# Side-chain substitutions in a nanobody directed at a Tsi6 family immunity protein

The starting design was a 124-residue nanobody, modelled against a largely helical site on a Tsi6 family immunity protein from Vandammella animalimorsus, or possibly one domain of it. All structures and binding effects were computed, not measured, and may be mistaken. Numbering is sequential along each chain.

Target: MIIEDLLTAIAKAKEMTEFRLNVNRNYGVYIHAKEQLENMQDAVAGKISIDGLVIDIGIMAVKELEASDPEYADALSLAAYLFKQWFSRMS

Starting design: EVQLVESGGGLVQPGGSLRLSCAASGRTISTVNMGWYRQAPGKGRELVAGIIGTFGSTGYADSVKGRFTISRDNAKNTLYLQMNSLRPEDTAVYYCAFESFRRYGGTIDVDFYWGQGTLVTVSS

The binder's CDR3 lay across the target's Lys12, Met16, Phe19 and Glu71 to Leu78, forming salt bridges with Arg20 and Asp74. CDR1 also reached Phe19, CDR2 met Val23 and Ser68, and framework Leu47 rested on the target's Asn22 and Val23. Each trial altered the best binder so far, the incumbent, which remained in place unless a successor is noted.

## Trial 1

Changing Arg103 to Ser in CDR3 sharply decreased predicted affinity. Arginine had formed a salt bridge with the target's Asp74, and the variant had no reliable pose. Serine, short and neutral, presumably could not replace that pairing.

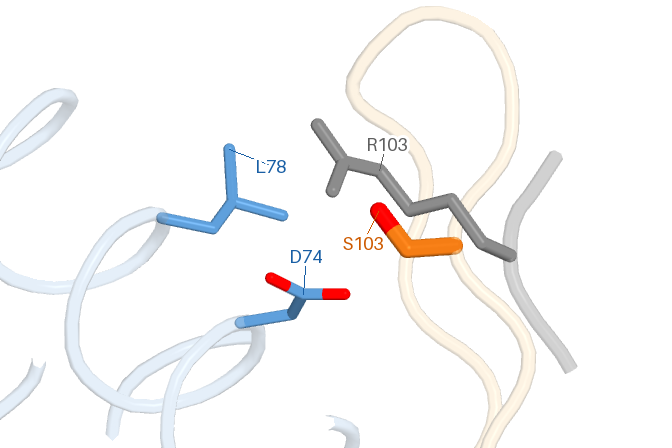
Arg103 to Ser near target Asp74 and Leu78, with the old side chain gray, the new orange and target residues blue. In every panel, a dashed line is a polar contact in that particular model; the text goes by what most predictions agree on, which may be fewer bonds.

## Trial 2

The binder bearing Glu99 to Leu, Arg103 to Lys, Thr107 to Ile and Phe112 to Gly, all in CDR3, was predicted to engage far less tightly. No dependable pose emerged. Leucine could not sustain Glu99's salt bridge with target Arg20, nor glycine Phe112's packing on target Phe19, but individual effects were inseparable.

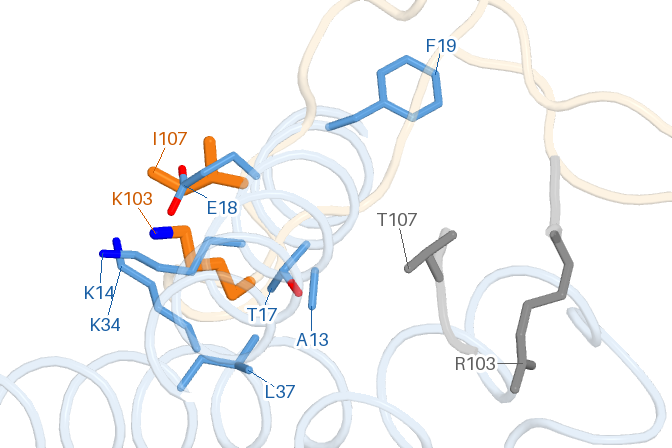
Arg103 to Lys and Thr107 to Ile, overlaid on the incumbent's pose, near target Lys14, Thr17 and Glu18.

## Trial 3

Predicted binding after Ser100 to Asp in CDR3 was greatly reduced. Serine had made no steady target contact, so contacts did not explain why the pose became uncertain. A negative charge beside the binder's Glu99 may have disturbed the loop.

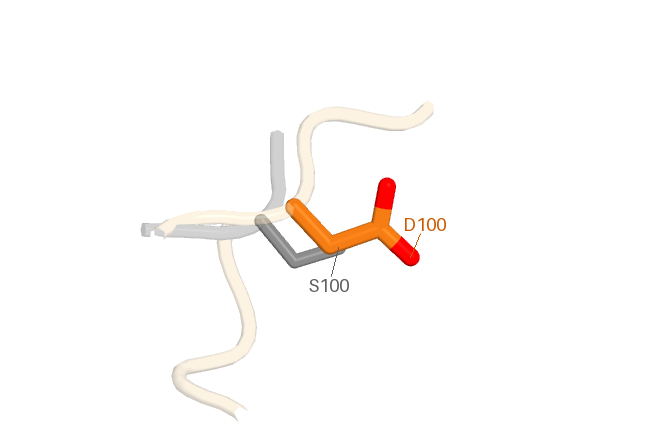
Ser100 to Asp, with no target residue near enough to draw.

## Trial 4

Introducing Gly59 to Ala into CDR2 greatly lowered predicted affinity. Glycine had only grazed the target's Val23, yet the variant could not be placed reliably. Perhaps even a methyl group crowded this position, or the backbone needed glycine's flexibility.

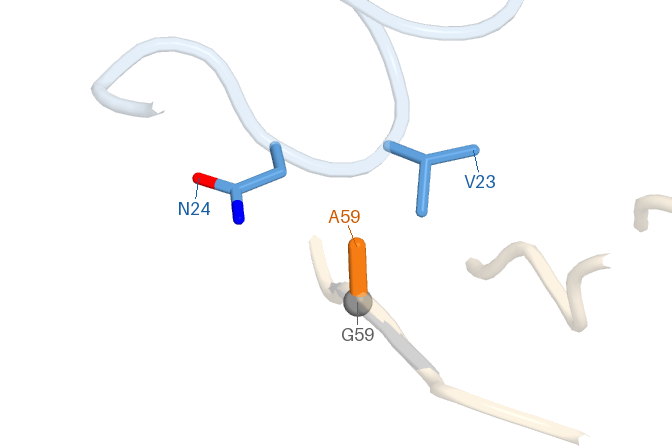
Gly59 to Ala, overlaid on the incumbent's pose, near target Val23 and Asn24.

## Trial 5

With Asn33 to Asp (CDR1), Gly50 to Gln and Thr54 to Arg (CDR2), and Ile108 to Ala (CDR3), the binder was expected to bind far less strongly. Its placement was uncertain. Thr54 had hydrogen-bonded to the target's Ser68 backbone, and Ile108 had covered target Ala75 and Leu78. Added bulk or lost hydrophobic surface could have been responsible.

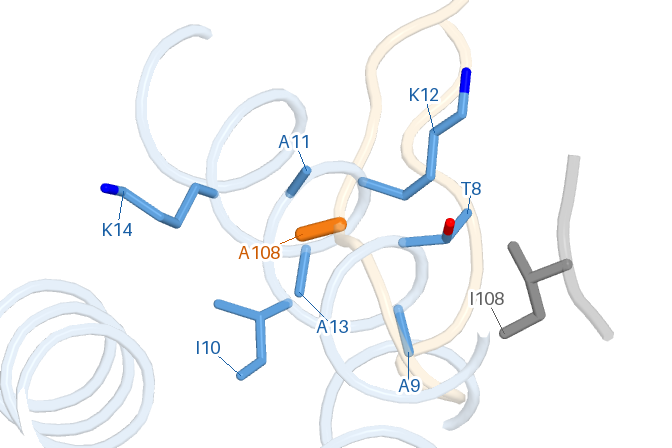
Ile108 to Ala, overlaid on the incumbent's pose, near target Ala9 and Lys12.

## Trial 6

Together, Gly50 to Lys and Ile52 to Gly in CDR2, with Arg103 to Lys and Gly106 to Leu in CDR3, sharply decreased predicted affinity. No trustworthy pose remained. Removing Ile52's side chain, which had packed against target Phe19, Arg20 and Val23, was one plausible cause among several.

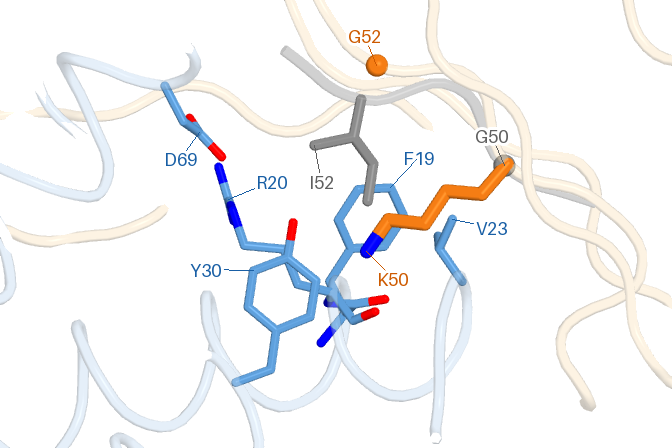
Ile52 to Gly and Gly50 to Lys, overlaid on the incumbent's pose, near target Phe19, Arg20 and Val23.

## Trial 7

The binder bearing Asn33 to Asp and Ile108 to Asp was predicted to engage much less tightly. The original residues had rested on target Phe19 and on Ala75 and Leu78, respectively, whereas the variant lacked a reliable pose. Burying carboxylates against such nonpolar surfaces was probably costly.

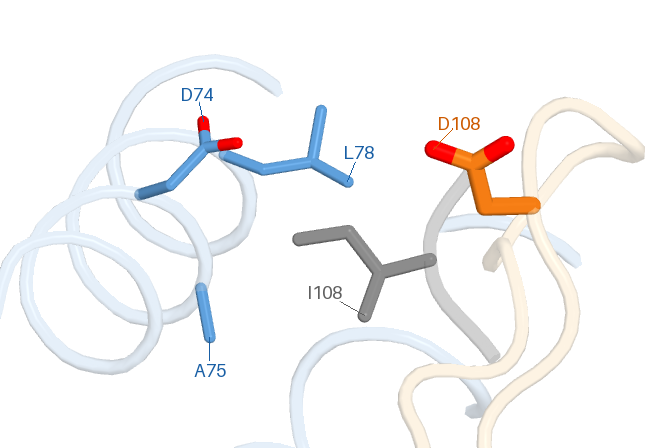
Ile108 to Asp, overlaid on the incumbent's pose, near target Asp74, Ala75 and Leu78.

## Trial 8

Modelled binding after Val110 to Thr in CDR3 fell steeply. Valine had packed against target Lys12 and Met16, with a backbone hydrogen bond to Lys12. Threonine has nearly the same shape but gave no secure pose, suggesting that its hydroxyl was unwelcome in a hydrophobic contact.

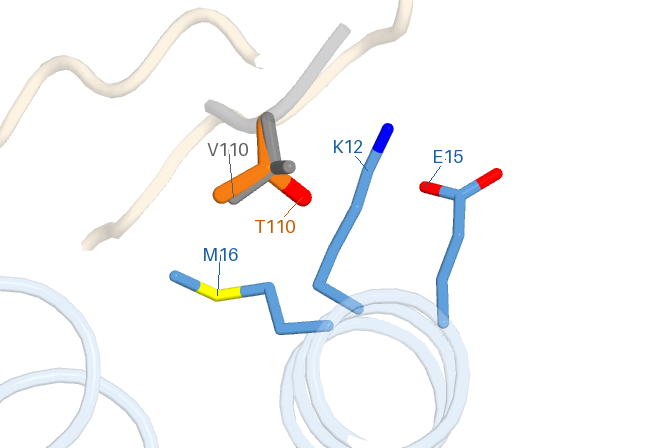
Val110 to Thr near target Lys12, Glu15 and Met16.

## Trial 9

Introducing Phe112 to Gly alone greatly decreased predicted affinity. The ring had lain against the target's Phe19, and without it the pose was uncertain. This aromatic contact appeared to anchor CDR3, and its loss could have sufficed to explain trial 2.

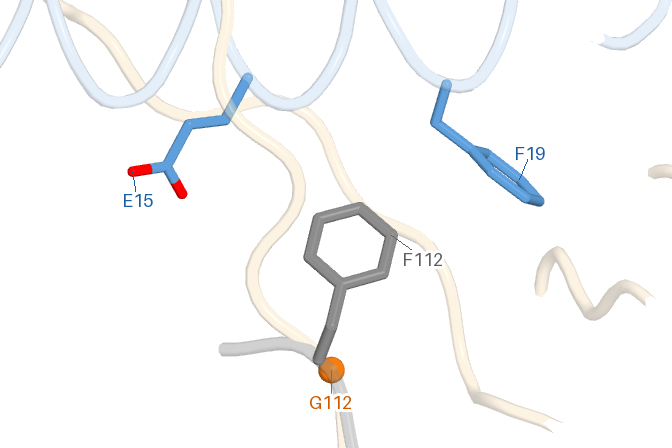
Phe112 to Gly, overlaid on the incumbent's pose, near target Glu15 and Phe19.

## Trial 10

With Phe55 to Leu and Thr58 to Arg in CDR2, plus Phe101 to Ile and Asp109 to Glu in CDR3, binding was expected to be far weaker. No convincing pose was found. Phe101 had spanned target Met16, Glu71 and Asp74, which branched isoleucine might cover poorly, although that substitution was not isolated.

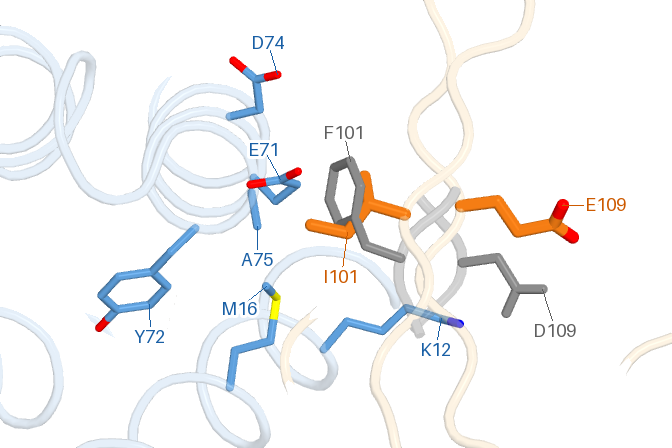
Phe101 to Ile and Asp109 to Glu near target Lys12, Met16, Glu71 and Asp74.

## Trial 11

Changing Phe101 to Tyr increased predicted affinity. The ring kept its packing against target Met16, Glu71 and Asp74, and gained contact with Ala75 and a hydrogen bond to Asp74. The hydroxyl apparently supplied a polar partner without sacrificing aromatic surface. This variant became the incumbent.

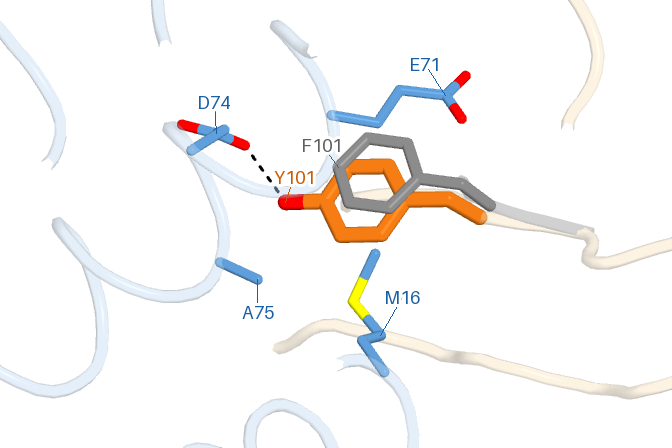
Phe101 to Tyr near target Met16, Glu71, Asp74 and Ala75.

## Trial 12

The binder bearing Asn33 to Ala was predicted to engage more tightly and became the incumbent. Asparagine had by then only brushed target Phe19, Arg20 and Asp69, whereas alanine packed against Phe19. A small nonpolar group seemed to suit that ring better than an amide.

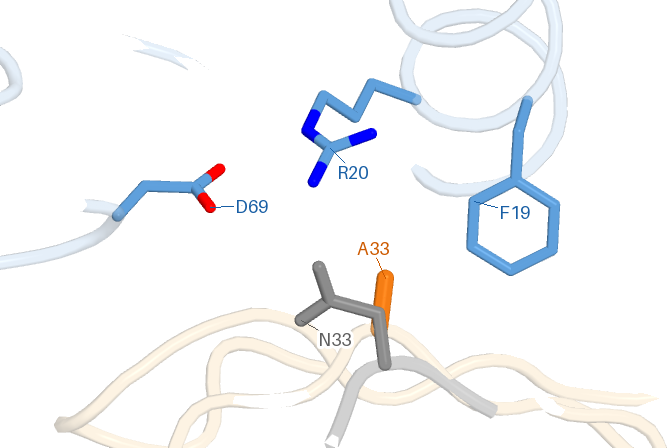
Asn33 to Ala near target Phe19, Arg20 and Asp69.

## Trial 13

Predicted binding after Ala33 to Tyr and Gly35 to Asn, both in CDR1, was greatly reduced. Alanine had rested on the target's Phe19, with glycine just reaching it. The enlarged pair yielded no reliable pose, possibly because either one overfilled the space.

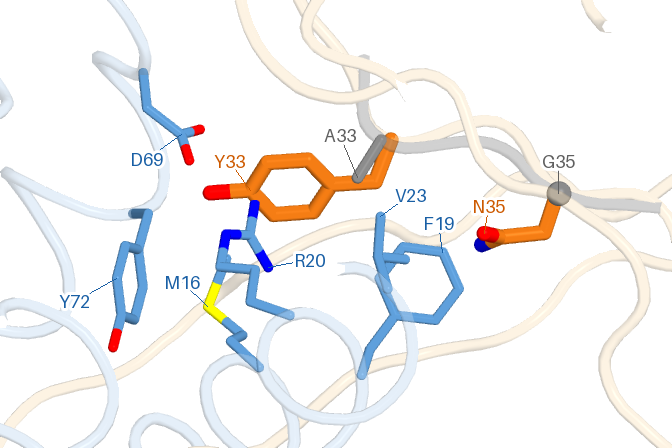
Ala33 to Tyr and Gly35 to Asn, overlaid on the incumbent's pose, near target Phe19 and Arg20.

## Trial 14

Introducing Val32 to Leu (CDR1) and Gly106 to Leu (CDR3) increased predicted affinity, and both were carried forward. Leu32 gained a marginal contact with target Glu71. Leu106 packed against target Tyr81 and Leu82, where glycine had only skimmed the surface. This hydrophobic extension may have outweighed the lost packing of Arg103 on target Asp74 and Ile108 on target Ala75, although neither substitution was tested alone.

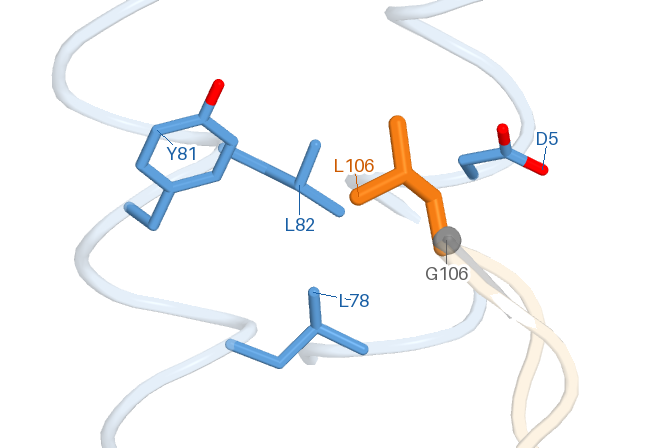
Gly106 to Leu near target Leu78, Tyr81 and Leu82.

## Trial 15

With Phe55 to Arg (CDR2) and Tyr104 to Arg (CDR3), the binder was expected to bind about as strongly as the incumbent, which was retained. Arg55 packed on the target's Ser68 as phenylalanine had, and neither residue at 104 made steady target contact.

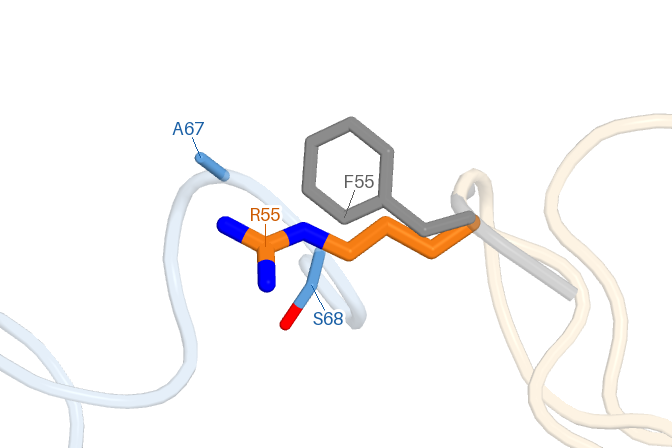
Phe55 to Arg near target Ala67 and Ser68.

## Trial 16

Changing Gly35 to Asp and Thr107 to Ser sharply decreased predicted affinity. The original residues had made only glancing contact with target Phe19 and Asp5, respectively. The pose became uncertain, as in trial 13, hinting that position 35 had little room for a polar side chain.

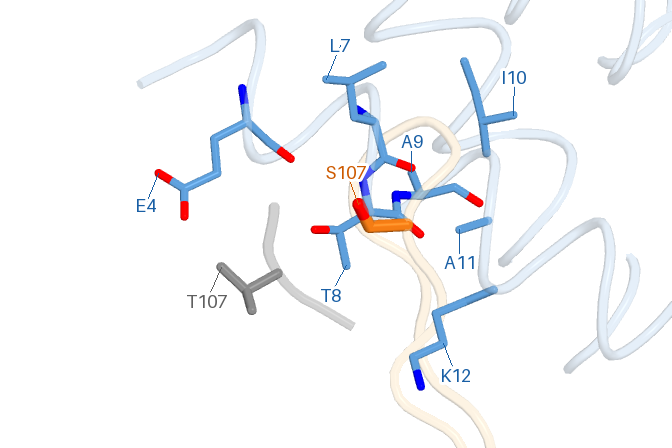
Thr107 to Ser, overlaid on the incumbent's pose, near target Thr8, Ala9 and Lys12.

## Trial 17

The binder bearing Phe55 to Arg, Ser57 to Val, Ser100 to Asn and Tyr104 to Arg was predicted to engage more tightly and became the incumbent. Arg55 still met target Ser68, Val57 in CDR2 newly brushed target Val23 and Asn24, and positions 100 and 104 made no steady contact. Elsewhere, Asp109 gained a salt bridge with target Lys12, Leu47 shifted from target Val23 to Phe19, and the binder's Tyr37 lost its packing on Phe19.

Comparison with trial 15 pointed to Val57, Asn100 or both, perhaps acting indirectly. Tolerance of neutral Asn100 also suggested that charge had been the difficulty in trial 3.

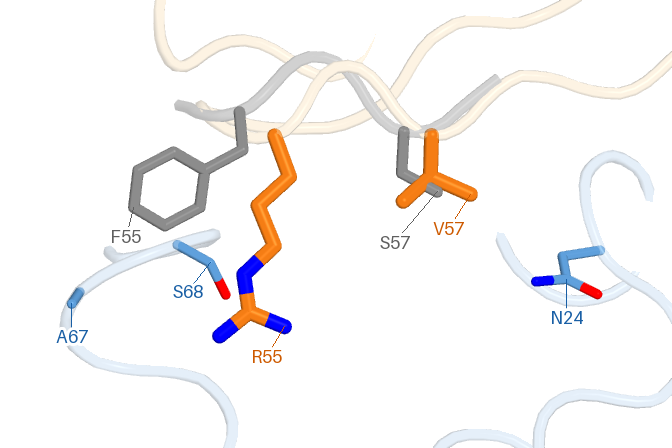
Phe55 to Arg and Ser57 to Val near target Asn24, Ala67 and Ser68.

## The resulting design and the target's preferences

The trial 17 variant was the best overall, with a confidently modelled interface and far stronger predicted binding than the starting design. It combined the substitutions from trials 11, 12, 14 and 17.

Final design: EVQLVESGGGLVQPGGSLRLSCAASGRTISTLAMGWYRQAPGKGRELVAGIIGTRGVTGYADSVKGRFTISRDNAKNTLYLQMNSLRPEDTAVYYCAFENYRRRGLTIDVDFYWGQGTLVTVSS

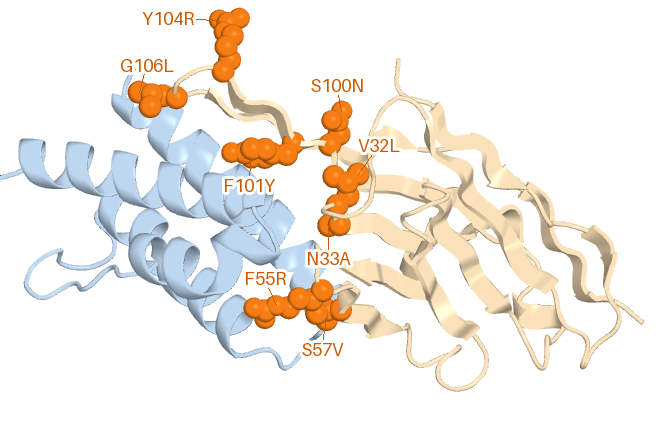
The final complex, with the target pale blue, the binder pale orange and substituted side chains as orange spheres.

The predictions favored a hydrophobic center: aromatic Phe112 and small Ala33 against the target's Phe19, and nonpolar Val110 against its Lys12 and Met16. Ile52, Leu106 and Ile108 extended this cover to the target's Val23, Tyr81, Leu82 and Leu78, though their roles were not isolated. The target's Asp74 was best served by both a positive Arg103 and a hydrogen-bonding aromatic Tyr101. In the final model, the binder's Glu99, Asp109 and Arg27 also paired with target Arg20, Lys12 and Glu71, respectively, while Thr54 held the Ser68 backbone.

The predictions disfavored serine at binder position 103, aspartate at 100, a hydroxyl at 110, loss of the ring at 112 and even alanine in place of Gly59. Evidence from combined substitutions also argued against enlarging Gly35 or Gly50, or placing bulk or charge at 33.